Student: Which surface of the target does this nanobody cover?

The target is the Ig-like C2-type domain of human OX-2 membrane glycoprotein: QPIVSLHYKFSEDHLNITCSATARPAPMVFWKVPRSGIENSTVTLSHPNGTTSVTSILHIKDPKNQVGKEVICQVLHLGTVTDFKQTVNKG

The starting nanobody is: QVQLQESGGGLVQAGGSLRLSCTYSGQTSSIRAIGWFRQAPGKERETVATINIRTGSTQYADAVKGRFTISRDNAKDTVYLEMNSLKPEDTAVYYCASLNYGGYDPGFSNWGQGTQVTVSS

Structure prediction before any mutation:
């Protein structure tokens, strides 16, 4: 069972949305977002206990259009696919 | 819509090898991952291996790790399952399926017809 966290943070004129999944073997992380031009970055960290954390960060410049909308992080692990949802609020 | 077709199944002696192919067509730009699954008579379908089509990252079930290799050839729209050191318990119908961007269902939604692999002792 993957351990998943999904959170966001506004920074100046940018919105960073972070999804992290930890499992054995390494999980896969995908974003369900409407725009193909949104840049993301992914970091993988192997732990001594044999689990692997995969962290994907979605970087959105000038995020006015994201306030009030859902972001969905999709986690694939051993054939099981689970969606994790977060509504973005400026708060 | 994505269409998937498996091939390469057959009868092989224990210890032998086979390579399965999964050729996909249609709206293939929507594919995020391809998985191989198998189902033996009277048993639940189980995951064998998955591959991220974009990155090449792979996952394997414990029962096949070290013996099976999933790989991709994006130029041929094909994913392979190379099966080595086959055991009678690997006998099953093998299916490929795709996980697609924008699908209504959260899981693997497009499935091939299956190819039989039989491993004799």
């Amino acid at each position: 069972q993957p351990i998943v966290s999904l959170h966001y943070k506004f920074s100046e004129d940018h919105l960073n949305i972070t999804c992290s999944a930890t499992a054995r073997p390494a999980p896969m992380v995908f974003w369900k977002v409407p725009r193909s031009g949104i840049e993301n970055s992914t970091v993988t960290l192997s732990h001594p206990n044999g689990t692997t954390s995969v962290t994907s960060i979605l970087h959105i410049k000038d995020p006015k259009n994201q306030v009030g909308k859902e972001v969905i992080c999709q986690v694939l692990h051993l054939g099981t696919v689970t969606d994790f949802k977060q509504t973005v609020n400026k708060g | 819509q994505v269409q998937l077709q498996e091939s390469g199944g057959g009868l092989v002696q224990a210890g032998g090898s086979l390579r399965l192919s999964c050729t996909y067509s249609g709206q293939t730009s929507s594919i995020r991952a391809i998985g191989w699954f198998r189902q033996a008579p009277g048993k639940e379908r189980e995951t064998v291996a998955t591959i991220n089509i974009r990155t090449g990252s792979t996952q394997y079930a414990d029962a096949v790790k070290g013996r099976f290799t999933i790989s991709r050839d994006n130029a041929k729209d094909t994913v392979y399952l190379e099966m080595n050191s086959l055991k009678p318990e690997d006998t099953a119908v093998y299916y490929c399926a795709s996980l697609n961007y924008g699908g209504y269902d959260p899981g693997f939604s497009n499935w091939g017809q299956g190819t039989q692999v039989t491993v004799s002792s």

Tutor: It covers a face of strands bearing the target's hydrophobic M28, F30, L76 and V81, bordered by charged K32 and D83 and by loops around A26 and L78. Numbering is sequential along each chain, with no antibody scheme. Every structure and effect on binding here comes from computation rather than experiment.

Student: Take R32→N with G107→N. The binder's R32, in CDR1, rests on target F30, and G107, in CDR3, grazes target V81. What happens?

Tutor: Predicted binding is essentially unchanged, so the starting design remains the parent, the best so far and the basis for the next variant. Both asparagines keep those contacts, and binder L99 gains packing on target L76. Touching F30 apparently does not require arginine.

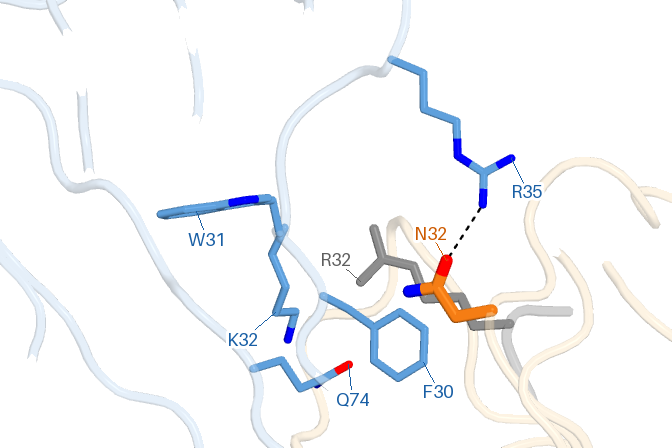
R32→N near target F30, W31, K32, R35 and Q74, with the old side chain gray, the new one orange and the target blue. The close-ups each come from a single predicted structure, whose polar contacts are dashed; the text follows the consensus of the predictions, so the two can differ.

Student: What about R32→F, Q59→V and P106→W? R32 lies on target F30. Q59, in CDR2, hydrogen-bonds to the backbone of target A26, L76 and L78 and packs against M28 and H77. P106, in CDR3, skims target K32, Q74, V81 and D83.

Tutor: This variant comes out far behind in the prediction, with no reliable placement on the target. Valine cannot make glutamine's side-chain hydrogen bonds, a plausible cause, though either new aromatic could contribute.

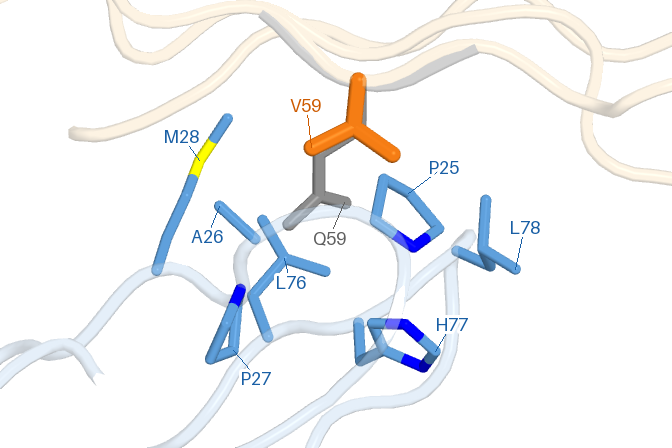
Q59→V, overlaid on the parent's pose, with target A26, M28, L76, H77 and L78.

Student: And R32→I, S57→F, P106→F and F108→D? R32 and P106 sit as before, S57 in CDR2 brushes target M28, and F108 in CDR3 lies against target L76, G79 and V81.

Tutor: Predicted binding is greatly reduced, and no dependable pose emerges. Aspartate would put a charge on a hydrophobic patch, which is probably costly, but its effect cannot be separated from the others.

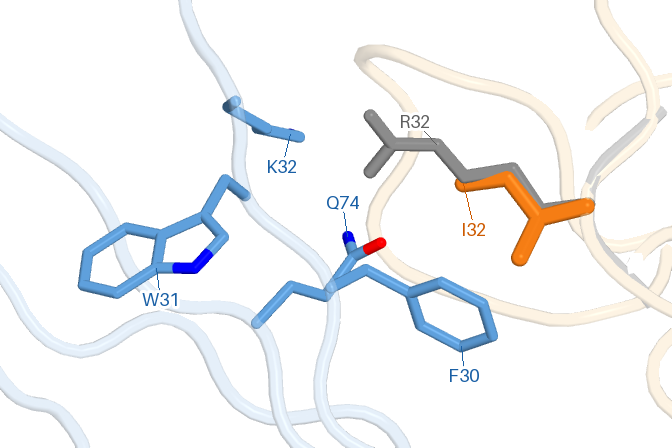
R32→I, overlaid on the parent's pose, with target F30, W31, K32 and Q74.

Student: How do R54→K and G107→S fare? R54, in CDR2, has no lasting target contact, and G107 grazes target V81.

Tutor: The modelled interface improves, and this becomes the parent. Neither position gains a contact, but binder P106 now packs against target V81 and D83, and binder L99 against target L76. Serine is less flexible than glycine and may steady CDR3, although the lysine could also matter.

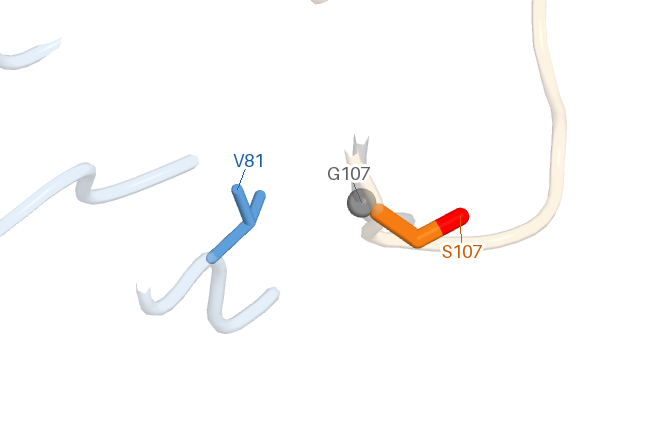
G107→S beside target V81.

Student: Next is R32→N with T58→P. In this parent, R32 meets target F30 and hydrogen-bonds to target Q74 and the W31 backbone. T58, in CDR2, just reaches target M28.

Tutor: The pair is predicted to be neutral, and the parent stays. Binder N32 keeps the packing without the hydrogen bonds, P58 still brushes target M28, and binder Q59 loses contact with target P25. The arginine's hydrogen bonds seem to offer little net benefit.

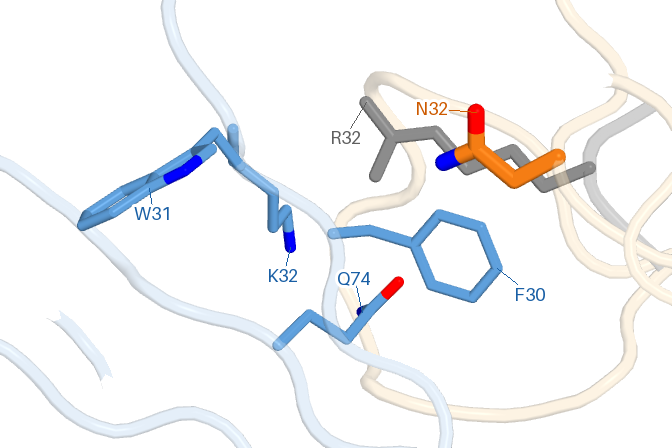
R32→N with target F30, W31, K32 and Q74.

Student: What of Y101→M and F108→N, both in CDR3? Y101 hydrogen-bonds to the backbone of target V33, and F108 covers target L76, G79 and V81.

Tutor: The modelled interface deteriorates sharply. M101 only grazes target K32, and N108 has no stable contact. Binder G103 also loses its backbone hydrogen bond to target K32, and P106 its packing on target V81 and D83. Removing both aromatics appears to loosen the loop between them.

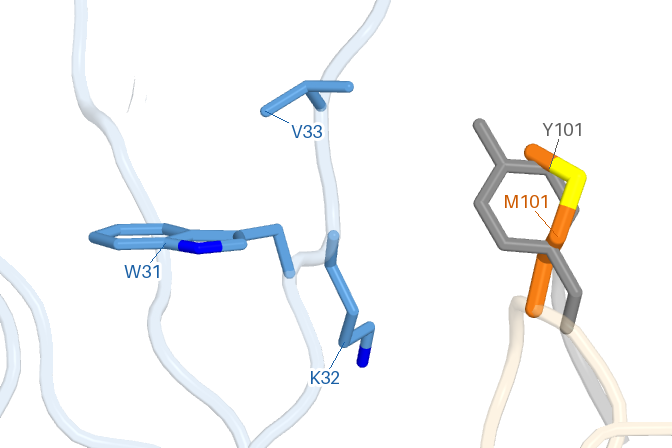
Y101→M with target W31, K32 and V33.

Student: Now consider S57→A, N100→D, G103→S and D105→E. S57 brushes target M28, the G103 backbone bonds to target K32, and N100 and D105, also in CDR3, have no regular partner.

Tutor: Together they are predicted to boost binding, and all are carried forward. A57 and S103 keep the old contacts, while E105 now lightly touches target K32. A more acidic loop may suit that lysine, but no single mutation can take the credit.

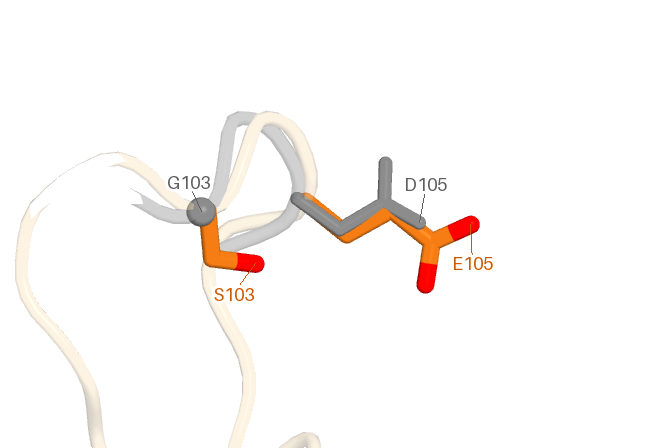
G103→S and D105→E, with no target residue near enough to be drawn.

Student: What follows from I51→W, N52→P, Y101→M and S107→W? In CDR2, I51 skims target M28, and N52 rests on target M28 and F30. Y101 bonds to target V33, and S107 grazes target V81.

Tutor: They are predicted to be strongly deleterious, leaving the binder's position uncertain. Proline may distort CDR2, the tryptophans may not fit, and methionine lacks tyrosine's hydroxyl.

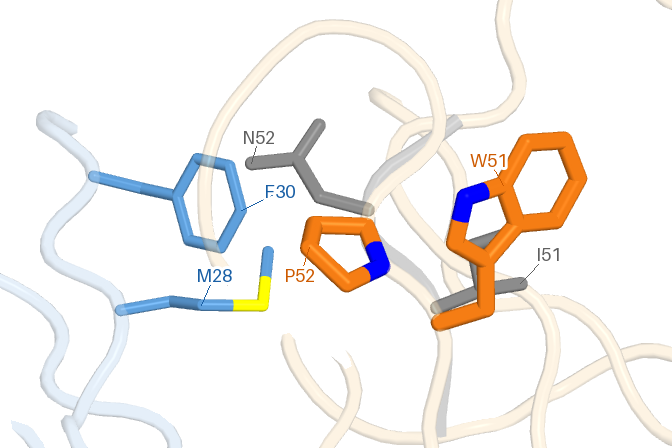
N52→P and I51→W with target M28 and F30.

Student: And R32→L, T50→F, Q59→F and F108→V? R32 contacts target F30 and the W31 backbone, and T50 in CDR2 brushes target M28, L76 and G79. Q59 has its bonds to the target backbone, and F108 its hydrophobic patch.

Tutor: The variant falls far behind in the prediction and has no trustworthy pose. Phenylalanine cannot replace the hydrogen bonds of Q59, and valine would cover less of the patch. Either is a reasonable suspect, as is crowding at binder position 50.

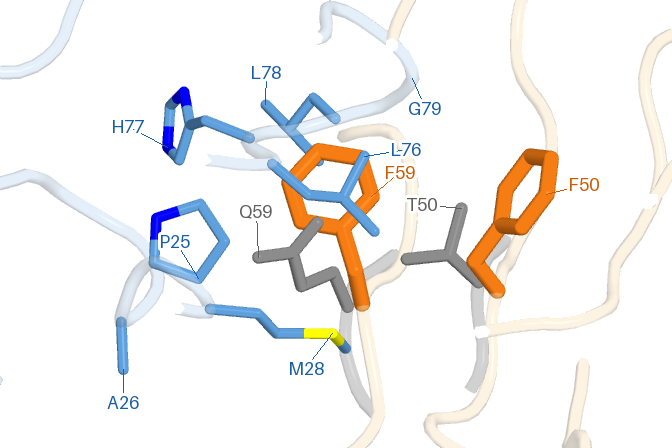
Q59→F and T50→F, overlaid on the parent's pose, with target A26, M28, L76, L78 and G79.

Student: How about R32→Y with Y104→R? R32 packs against target F30 and bonds to the W31 backbone, while Y104 in CDR3 skims target K32 and D83.

Tutor: Predicted binding is reduced. Binder Y32 preserves the arginine's contacts, R104 grazes only target K32, and binder Q59 slips off target P25. These small changes do not clearly explain the loss.

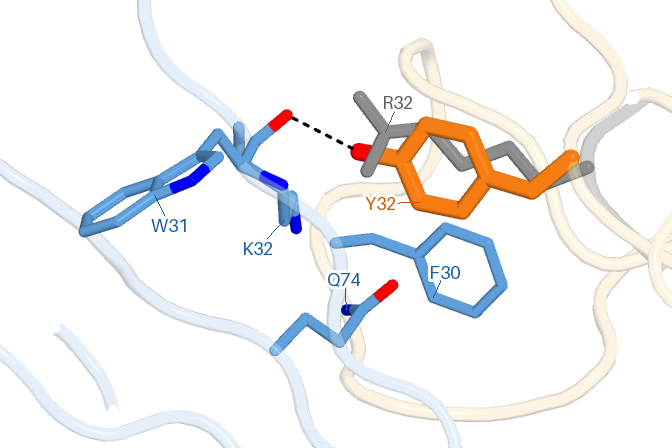
R32→Y with target F30, W31, K32 and Q74.

Student: Then I51→V, N52→I, Y104→F and P106→F? I51 and Y104 make only their light contacts, N52 sits on target M28 and F30, and P106 on target V81 and D83.

Tutor: This set is predicted to diminish binding greatly, with no convincing placement. The larger chemical changes are at N52 and P106, so I suspect those sites need their compact residues, for fit or for loop shape.

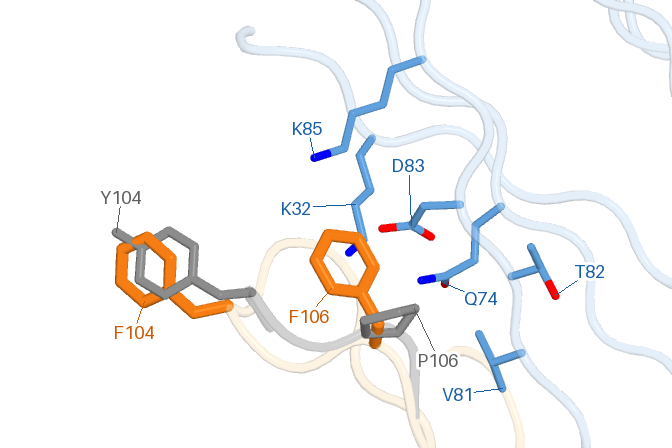
P106→F and Y104→F, overlaid on the parent's pose, with target K32, Q74, V81 and D83.

Student: What about A57→N, L99→I, P106→V and S107→I? A57 brushes target M28 and S107 target V81. L99, in CDR3, lies against target F30, L76 and V81, and P106 against target V81 and D83.

Tutor: Predicted binding is again much reduced, and the pose is unresolved. The new CDR3 residues all branch close to the backbone, which may reshape the loop. Hydrophobicity alone seems insufficient here.

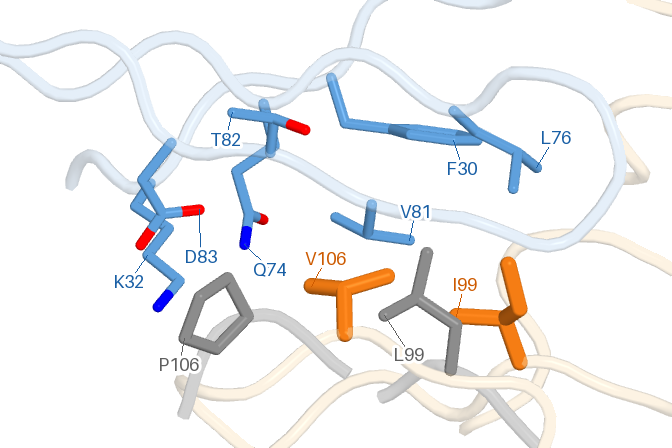
L99→I and P106→V with target F30, L76, V81 and D83.

Student: Next come R32→L, G102→Y and Y104→K. R32 contacts target F30 and the W31 backbone, G102 in CDR3 has no consistent contact, and Y104 skims target K32 and D83.

Tutor: This variant comes out ahead in the prediction and becomes the parent. Binder L32 keeps only the packing on target F30, and neither Y102 nor K104 holds the target. Binder Y101 gains packing and a backbone hydrogen bond with target K32, while L99 loses target L76. Leucine may suit the phenyl ring, and replacing glycine may help position Y101, but neither effect is isolated.

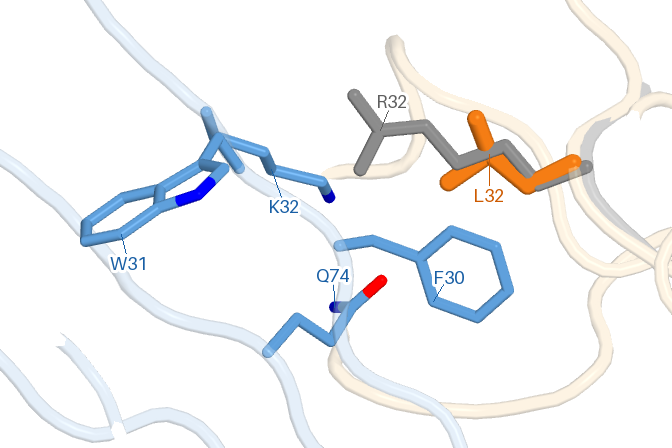
R32→L with target F30, W31, K32 and Q74.

Student: What do L32→Y and S103→G do? L32 rests on target F30, and the S103 backbone bonds to target K32.

Tutor: The modelled interface deteriorates. Yet both contacts persist, binder Y32 adds a hydrogen bond to the target W31 backbone, and Y101 adds packing on target V33. The contacts do not account for the result, though glycine might make the loop too mobile.

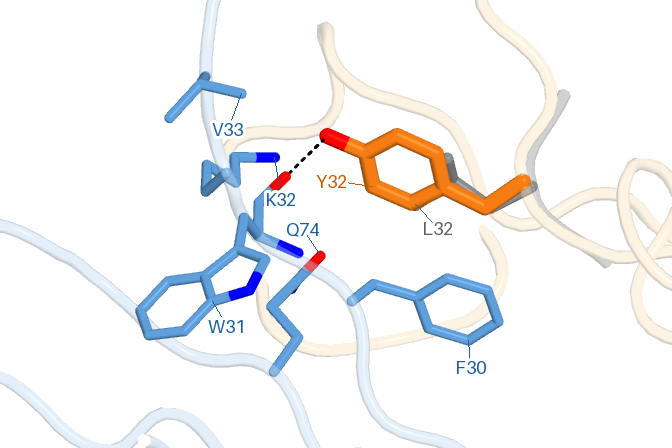
L32→Y with target F30, W31, K32, V33 and Q74.

Student: And L32→I, A57→S, P106→L and S109→P? L32 meets target F30, A57 brushes target M28, P106 covers target V81 and D83, and S109 in CDR3 has no stable contact.

Tutor: The combination is predicted to be highly deleterious. Binder I32 and S57 keep their contacts and P109 gains none, but L106 loses packing on target V81, and L99 comes off target F30. Removing one proline and adding another may bend CDR3 away from its hydrophobic partners.

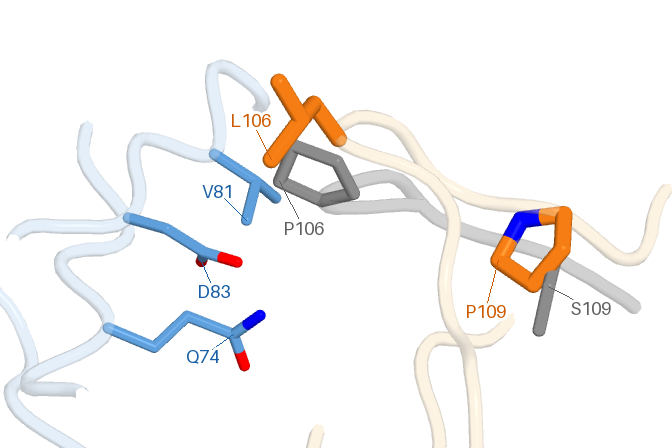
P106→L and S109→P with target Q74, V81 and D83.

Student: How does N52→Y with L99→M fare? N52 lies on target M28 and F30, and L99 on target F30 and V81.

Tutor: It ends up far behind in the prediction, without a credible pose. Both positions adjoin target F30, where longer side chains may not fit. Either mutation could be responsible.

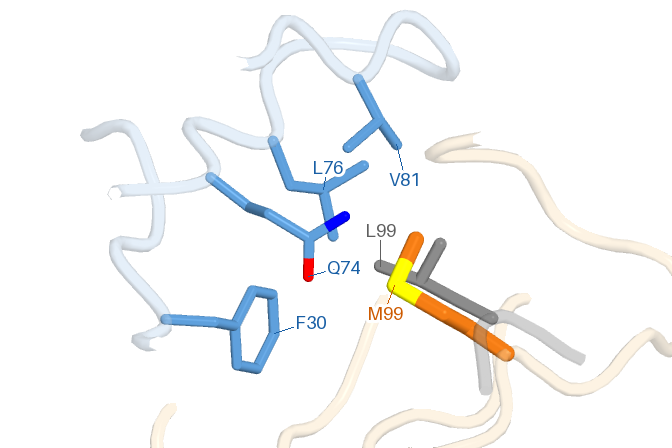
L99→M with target F30, Q74, L76 and V81.

Student: Consider L32→W, Y101→R and F108→W. L32 touches target F30, Y101 engages target K32 and V33, and F108 covers target L76, G79 and V81.

Tutor: Predicted binding is reduced, despite added contacts. Binder W32 spreads over target F30, W31, K32 and Q74, and W108 keeps its patch while bonding to the target G79 backbone. Binder L99 and P106 gain target L76 and T82, respectively. However, R101 only grazes target K32, a like charge, and losing the tyrosine's hold may outweigh the gains.

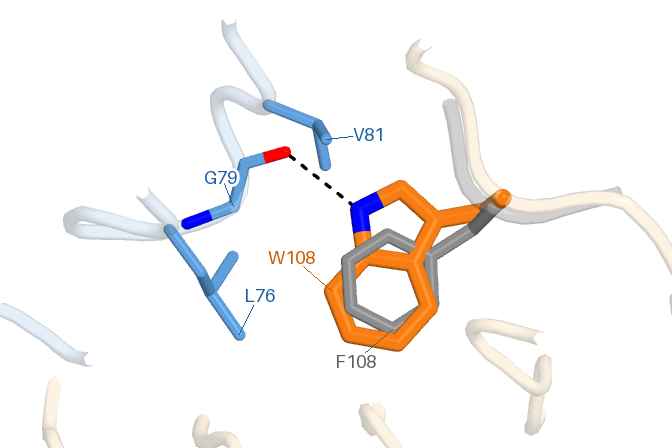
F108→W with target L76, G79 and V81.

Student: What about D100→R and Y101→M? D100 lightly touches target K32. Y101 packs against that lysine, bonds to it through its own backbone, and bonds to the target V33 backbone.

Tutor: They are predicted to diminish binding. R100 has no lasting contact, and M101 merely brushes target K32. Losing the tyrosine's interactions is a likely cause, and reversing a charge near the lysine may add to it.

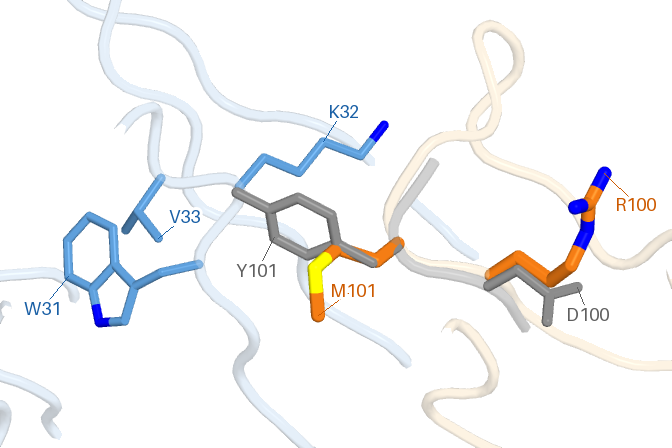
Y101→M and D100→R with target W31, K32 and V33.

Student: Which design is best overall?

Tutor: The current parent, which comes out far ahead of the start in the prediction and has a confidently modelled interface. It carries R32→L, R54→K, S57→A, N100→D, G102→Y, G103→S, Y104→K, D105→E and G107→S.

Its sequence is: QVQLQESGGGLVQAGGSLRLSCTYSGQTSSILAIGWFRQAPGKERETVATINIKTGATQYADAVKGRFTISRDNAKDTVYLEMNSLKPEDTAVYYCASLDYYSKEPSFSNWGQGTQVTVSS

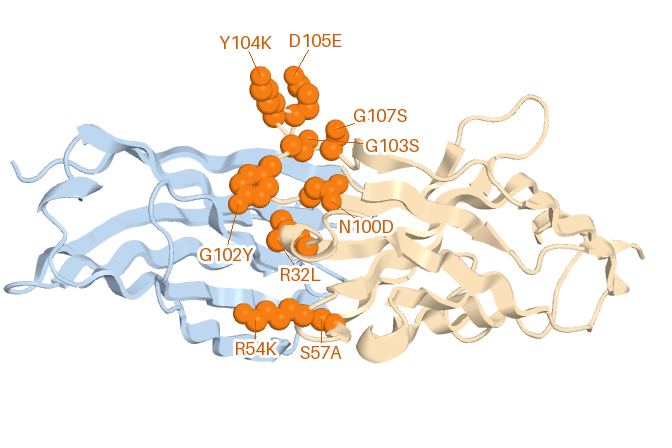
The whole final complex, with the target pale blue, the binder pale orange and side chains that differ from the start as orange spheres.

Student: So what does this target want from a binder?

Tutor: The predictions favor closely fitted cover for its hydrophobic face. Binder L32, N52 and L99 surround target F30, while L99, P106 and F108 surround target V81, and framework F37 and T47 meet the target loop around G79. At the edges they favor hydrogen bonds to the target backbone, from binder T47, Q59 and Y101, and from the CDR3 backbone to target K32.

Binder position 32 tolerates arginine, asparagine or leucine, though every variant with an aromatic there falls behind. Each improvement replaces a CDR3 glycine among other mutations, which suggests, without proving, that a firmer loop helps. The predictions disfavor combinations that put hydrophobic residues at binder position 59, polar ones at 108 or larger ones at 106, or that replace N52, L99 or Y101. Extra contacts alone do not ensure better predicted binding.